Target, a DUF1735 domain-containing protein from unclassified Parabacteroides: MKKATILLAVMAISLLSCGDDEKTELGNKEYKVKYEASVDKPDLYDVKVVYTVGNATSASDKENIKEQTVPSPFSYEVTLKSGVYVSLTVYPVYKGEGVDKSEGKVTGSISVDGVSKFEKTDNVLITSGFVLGF

Starting design, an 84-residue minibinder: SEEEEEKKLEKDAEKLRKILKEIAKMPTEDGAYVVAYLGIKYFRERFGLNKKELLLIASKVGKEEKDEDKKQANKYFVEVVENQ

The predicted pose of the binder on its target:
């Protein structure tokens, strides 16, 4: 029986404490989140992307998290509410025959309302996340 | 050859150490398990590694790792591999 569940858990809402009356303002504000990913050798690799698309704080990966393998480059925009844990995980997926013997690199980035929050390049797996609005 | 197989294991161990760093960054146990699962898929989808090969890599890294957060990350990784 498979018990593994893909959950990009999960900043608890409690990590959003403000210390005053700003809870209503946080819950109402929306941000345009843009995810980007690419590989340096698109002839040899697709890119796996796993990223936040929903506003729910519960751990339903099919409603809040999207996972797909796509050709490089990848770009996606979504509007999300303040307090959501925004996350992006990327890695290269080999599409040649046999064992991958090349040194493929993946780049992943997240921006919020046009402002870069994260950008990293590595040859393995990259993950990054933060609570939106902070 | 044995030399080539050991070099491959060392390279895979280096890749796992990078993944353990990503697992260790997660603020929750559930997040750590998710990143561990994605790390397994990385090895499978890039190199075609099976369960036995993943456990061998994790055993090597576990014996050599001294950082407690990365040791714990390796335990999460092993747990997810064993539940495949």
């Amino acid at each position: 029986m498979k018990k593994a569940t893909i959950l990009l858990a999960v900043m608890a809402i409690s990590l959003l404490s403000c210390g005053d009356d700003e809870k209503t303002e946080l819950g109402n504000k929306e941000y345009k989140v843009k995810y980007e990913a690419s590989v340096d050798k698109p002839d040899l690799y697709d890119v796996k992307v796993v990223y936040t698309v929903g506003n729910a704080t519960s751990a339903s990966d099919k409603e809040n998290i999207k996972e797909q393998t796509v050709p490089s480059p990848f770009s996606y925009e979504v509007t999300l509410k303040s307090g959501v844990y925004v996350s992006l995980t990327v890695y290269p997926v080999y599409k040649g025959e046999g064992v991958d013997k090349s040194e493929g690199k993946v780049t992943g980035s997240i921006s919020v309302d046009g402002v870069s929050k994260f950008e990293k390049t590595d040859n393995v797996l990259i993950t990054s996340g933060f609570v939106l609005g902070f | 050859s044995e030399e080539e197989e050991e070099k491959k294991l060392e390279k895979d161990a280096e890749k796992l150490r990078k993944i353990l760093k990503e697992i260790a960054k997660m603020p929750t146990e559930d997040g750590a398990y998710v990143v561990a699962y994605l790390g397994i898929k990385y090895f499978r989808e890039r190199f075609g590694l099976n369960k036995k090969e993943l456990l061998l890599i994790a055993s090597k890294v576990g014996k050599e790792e001294k950082d407690e957060d990365k040791k714990q990350a390796n335990k999460y990784f092993v747990e997810v591999v064993e539940n495949q």

The site spans several target strands and their neighbouring loops. From binder helix 1, K15, K18 and I19 gather around target V124, while K18 and E22 form salt bridges with target D122 and K120, respectively. From helix 2, L38 rests on target V50 and T89, Y42 lies against target Y91, P92 and V124, and K41, E45 and R46 pair with target charges. All structures and binding effects here are computed, not measured, and may be mistaken.

## Design 1: Y37F+F47L

The predicted verdict on Y37F+F47L is a severely impaired binder. In the starting design, Y37 has no stable target contact and F47 rests against target D100. The variant cannot be placed on the target with confidence, and the two helix 2 mutations cannot be judged separately here.

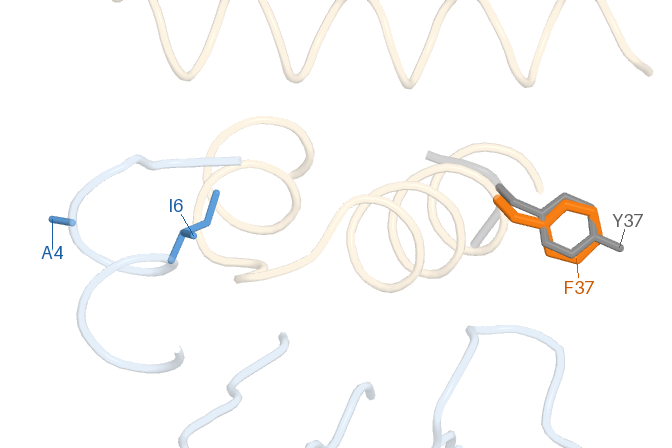
Y37F near target A4 and I6, with the old side chain in gray, the new one in orange and target residues in blue. Throughout, dashed lines are the polar contacts of just the one model drawn; the text counts only contacts that most of the models share.

## Design 2: F47V

When F47V alone is introduced into the starting design, predicted binding is greatly weakened. Again no reliable pose emerges. A short, branched valine replaces the ring that lay against target D100, so this position may need an aromatic side chain's reach or bulk.

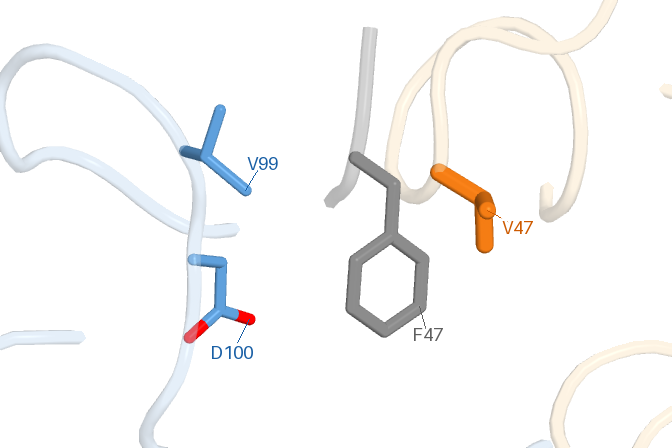
F47V beside target V99 and D100.

## Design 3: N83A

Scoring N83A suggests better binding. N83, in helix 4, only grazes target K2, and alanine makes no lasting contact. The pose shifts, bringing binder E22 against target I126 and binder V34 against target S60, although binder D30 also nears the like charge of target E22. The benefit may come from this reseating. N83A is carried forward.

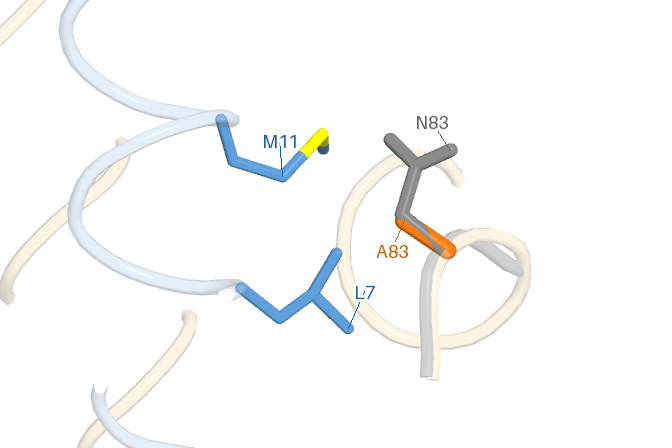
N83A with target L7 and M11, the old binder laid onto the new pose.

## Design 4: E29K

E29K strongly disfavors binding in the model. E29, in helix 2, brushes target E22, whereas lysine finds no steady partner despite its complementary charge. The binder moves, and its D30 loses a hydrogen bond and packing with target S60. The charge reversal may unsettle this end of the helix.

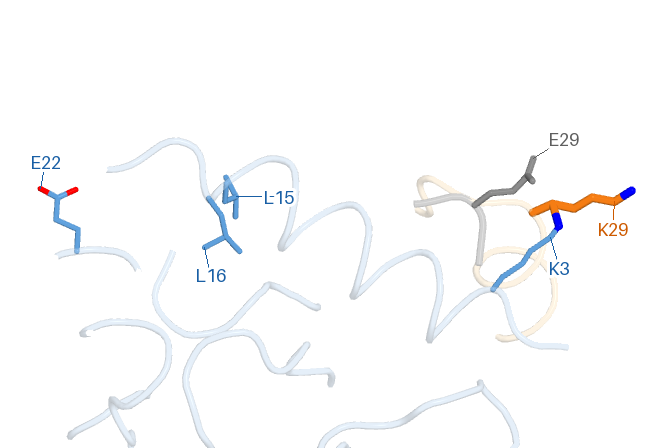
E29K with target K3, L15, L16 and E22.

## Design 5: V35A

In silico, V35A should lower affinity sharply. V35, in helix 2, packs against target T127, and with alanine there is no dependable pose. The two lost methyl groups probably fill space needed to seat the helix on that strand.

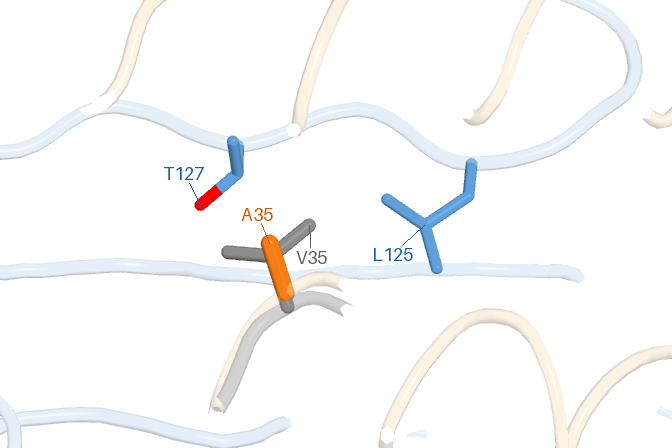
V35A near target L125 and T127, the variant laid onto the earlier design's pose.

## Design 6: F47Y

Introduce F47Y and what you get is a predicted improvement in binding. The ring trades packing on target D100 for a light touch on target E103, and binder R46 loses a hydrogen bond to the backbone of target N123. Tyrosine keeps the aromatic bulk that valine lacked and adds a hydroxyl, which plausibly suits this acidic loop. F47Y joins N83A in the best design so far.

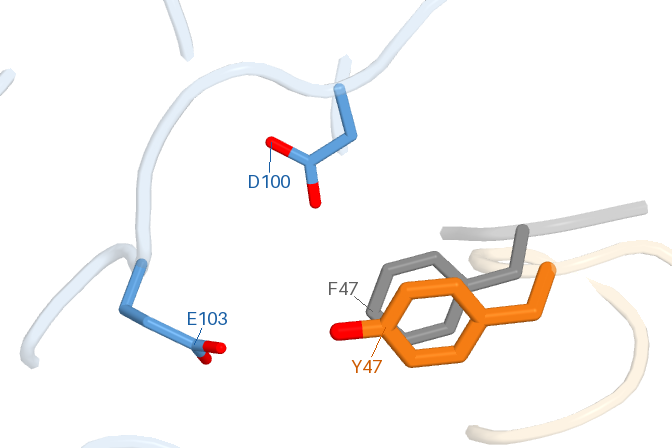
F47Y beside target D100 and E103.

## Design 7: K41R

For K41R, the computed verdict is a much poorer binder. Both side chains form a salt bridge from helix 2 to target E67 while sitting near the positive target K48. Elsewhere, binder K15 loses its salt bridge to target E103. The unchanged local contacts do not explain so large a drop.

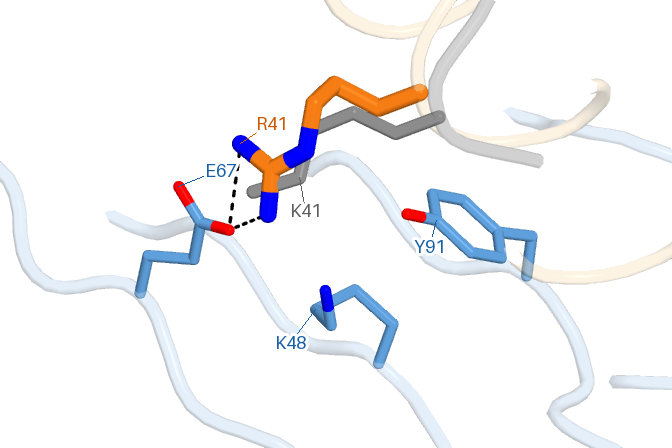
K41R among target K48, E67 and Y91.

## Design 8: Y33L

With Y33L in the best design so far, modelled binding is weakened. Y33, in helix 2, packs against target I6, a contact leucine does not maintain. Binder R46 regains its hydrogen bond to the backbone of target N123, apparently without compensating. The lost packing may contribute, though that does not establish a need for a ring here.

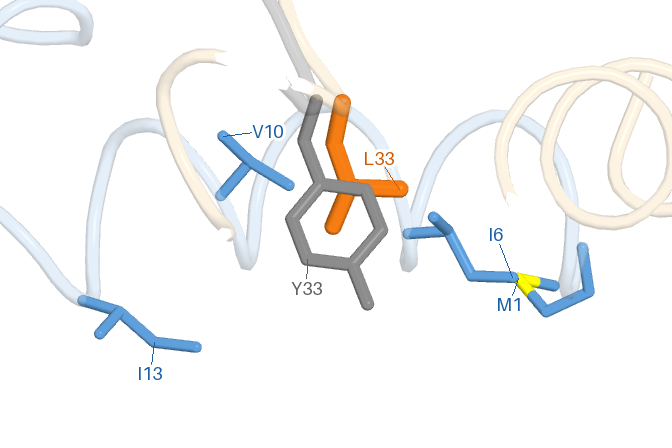
Y33L with target M1, I6, V10 and I13.

## Design 9: K25S+Y33K

K25S+Y33K is predicted to bind better. K25, in helix 1, hydrogen-bonds to the backbone of target T127 but lies near the like-charged target K120. Serine removes that pairing and only skims T127. K33, like leucine before it, gives up target I6. Meanwhile binder P27 settles on target G129, and binder D30 gains packing and a hydrogen bond to the backbone at target A59. Relief of repulsion is a plausible cause, but neither mutation is tested alone. Both are kept.

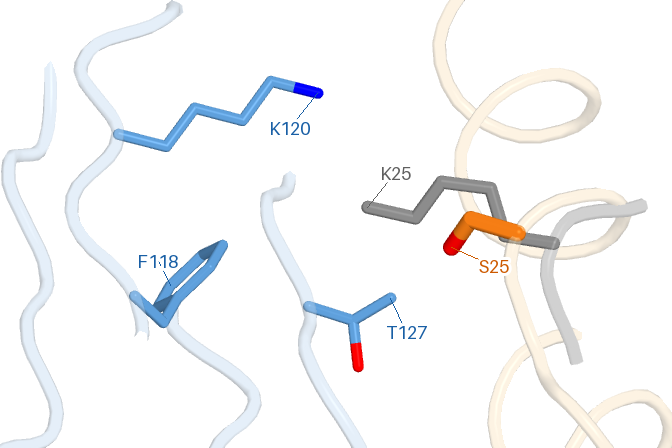
K25S with target F118, K120 and T127.

## Design 10: E22K

E22K, within the binding face of helix 1, is expected to disfavor binding heavily. The glutamate pairs with target K120, packs along target L125, I126 and T127, and hydrogen-bonds to the T127 backbone. Lysine finds target D122 and the L125 backbone instead, but puts a positive charge beside K120. The binder's K15 salt bridge, P27 packing and D30 hydrogen bond to target A59 all disappear. Repulsion may be displacing the helix.

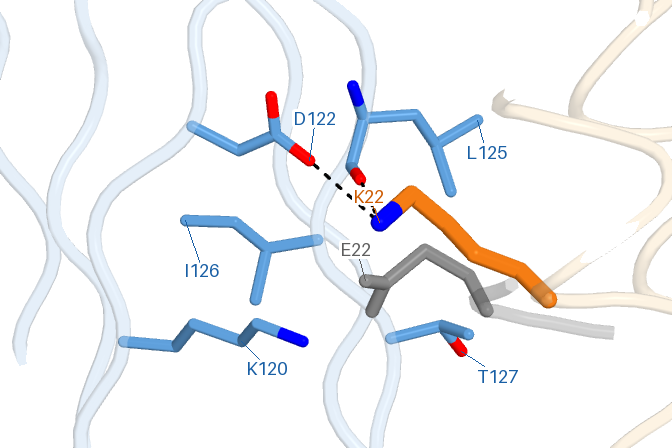
E22K with target K120, D122, L125, I126 and T127.

## Design 11: L38M

By the calculation, L38M should reduce affinity substantially. Leucine sits on target V50 and T89, and the longer methionine also reaches target K48, E67 and Y91. However, binder P27 leaves target G129 and binder D30 loses its hydrogen bonds to target S60. Methionine may touch more residues at the cost of how helix 2 fits overall.

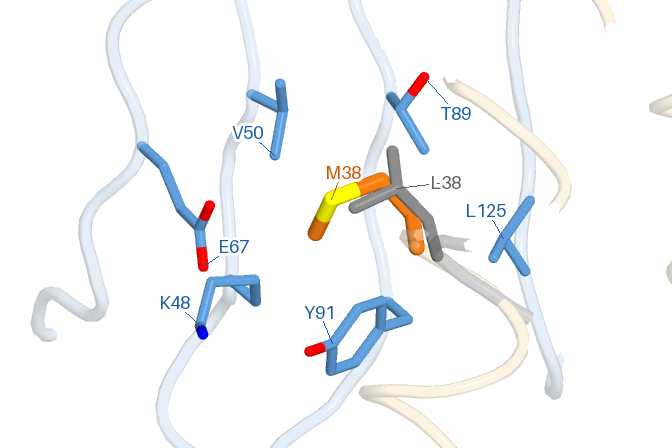
L38M among target K48, V50, E67, T89, Y91 and L125.

## Design 12: G31I

Introducing G31I brings a steep decline in predicted binding. G31, in helix 2, just touches target A59 and Y85. Isoleucine packs on Y85, and binder P27 moves there from target G129, while binder D30 loses its hold on A59. A bulky side chain probably props open a place where glycine allows close approach.

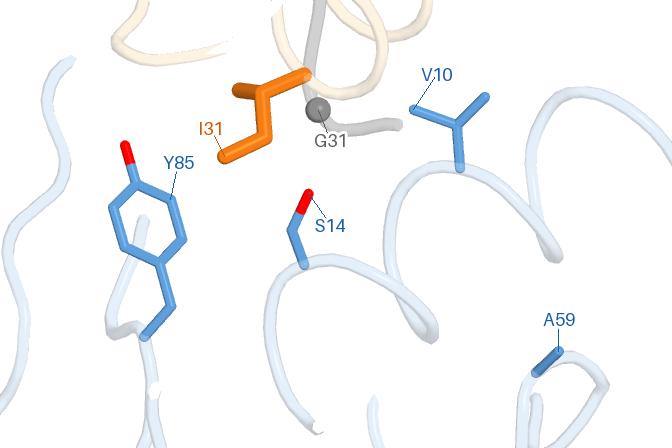
G31I with target V10, S14, A59 and Y85.

## Design 13: E29K

E29K returns, now in a binder that also has F47Y and K25S+Y33K, and the modelled verdict is again a badly impaired binder. Here E29 has a backbone hydrogen bond with target E22, while lysine has no persistent contact. Binder P27 and D30 let go of target G129 and A59. In both backgrounds, this mutation disturbs the neighbouring D30.

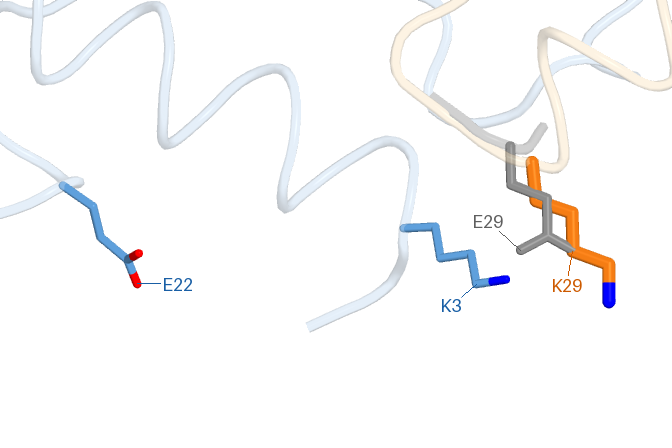
E29K with target K3 and E22.

## Design 14: K15N

When K15N is introduced, computed binding is far weaker. K15, in helix 1, forms a salt bridge with target E103 and lies along target V124. The short, neutral asparagine loses the bridge and hardly reaches V124. The pose shifts, and the binder's P27 and D30 lose target G129 and A59. Both the charge and the length of lysine seem useful.

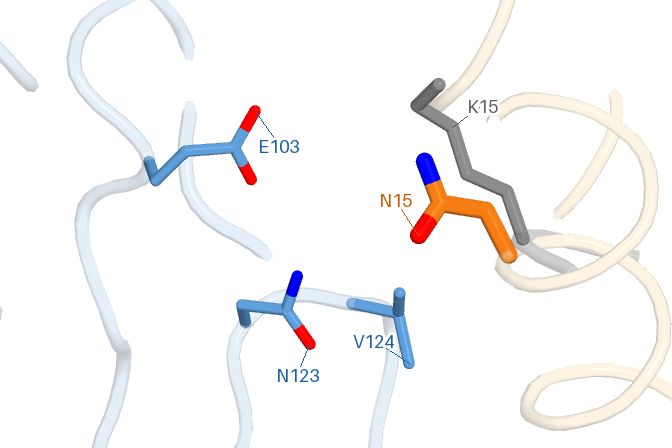
K15N near target E103, N123 and V124.

## Design 15: E22A

Scoring E22A suggests essentially unchanged binding. Alanine gives up the salt bridge to target K120 and the hydrogen bond to the T127 backbone, retaining only faint contact with target L125 and T127. The glutamate thus appears dispensable, so the E22K penalty more likely reflects what lysine adds than what it removes. E22A is not carried forward.

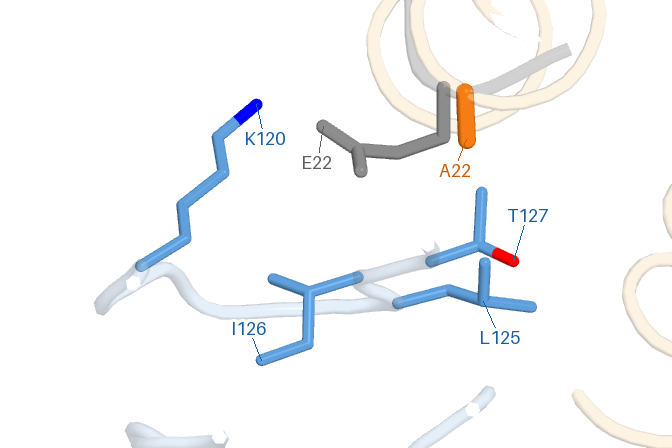
E22A with target K120, L125, I126 and T127.

## Design 16: Y42L

Y42L, in the binding face of helix 2, markedly disfavors binding in the prediction. Tyrosine packs on target Y91, P92 and V124 and hydrogen-bonds to target E103. Leucine keeps only Y91 and V124, and the binder's K15 salt bridge to E103 and P27 packing are also lost. The broad ring and its hydroxyl probably help organize this region.

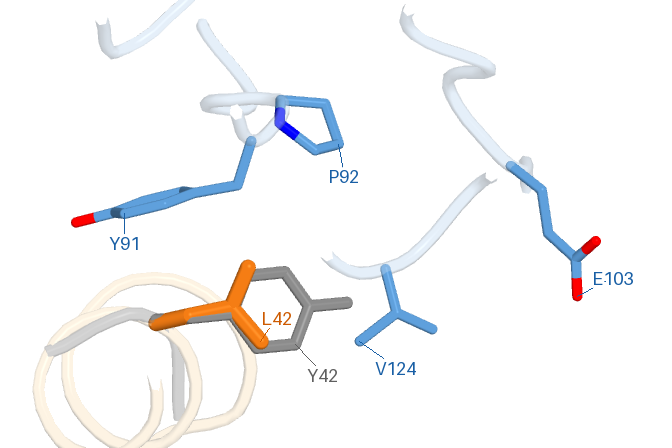
Y42L among target Y91, P92, E103 and V124.

## What the target wants

The best design overall is design 9, which carries K25S+Y33K+F47Y+N83A and is predicted to bind far better than the start: SEEEEEKKLEKDAEKLRKILKEIASMPTEDGAKVVAYLGIKYFRERYGLNKKELLLIASKVGKEEKDEDKKQANKYFVEVVEAQ

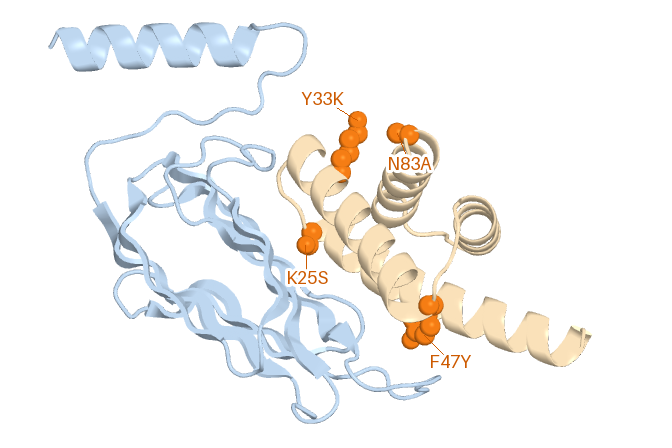
The final complex, with the target in pale blue, the binder in pale orange and side chains that differ from the start as orange spheres.

The predictions favor closely fitted packing from binder helix 2: valine at 35 against target T127, leucine at 38 on target V50 and T89, and tyrosine at 42 across target Y91, P92 and V124. Target E103 is best met by a long positive side chain at binder position 15 and tyrosines at 42 and 47, both of which hydrogen-bond to it in the final model. They also favor keeping glycine at 31, glutamate at 29 and lysine at 41. Many poorer variants lose the contacts of binder P27 and D30 with target G129, A59 or S60, although those two positions are never mutated themselves.

The predictions argue against positive charge near target K120: binder position 22 accepts glutamate or alanine but not lysine, and the best design has serine at 25. Also best avoided are bulk at 31, lysine at 29, and smaller side chains at 15, 35, 42 and 47. Even the conservative K41R and L38M are costly in the model, so neither similar chemistry nor extra contacts guarantee a better fit.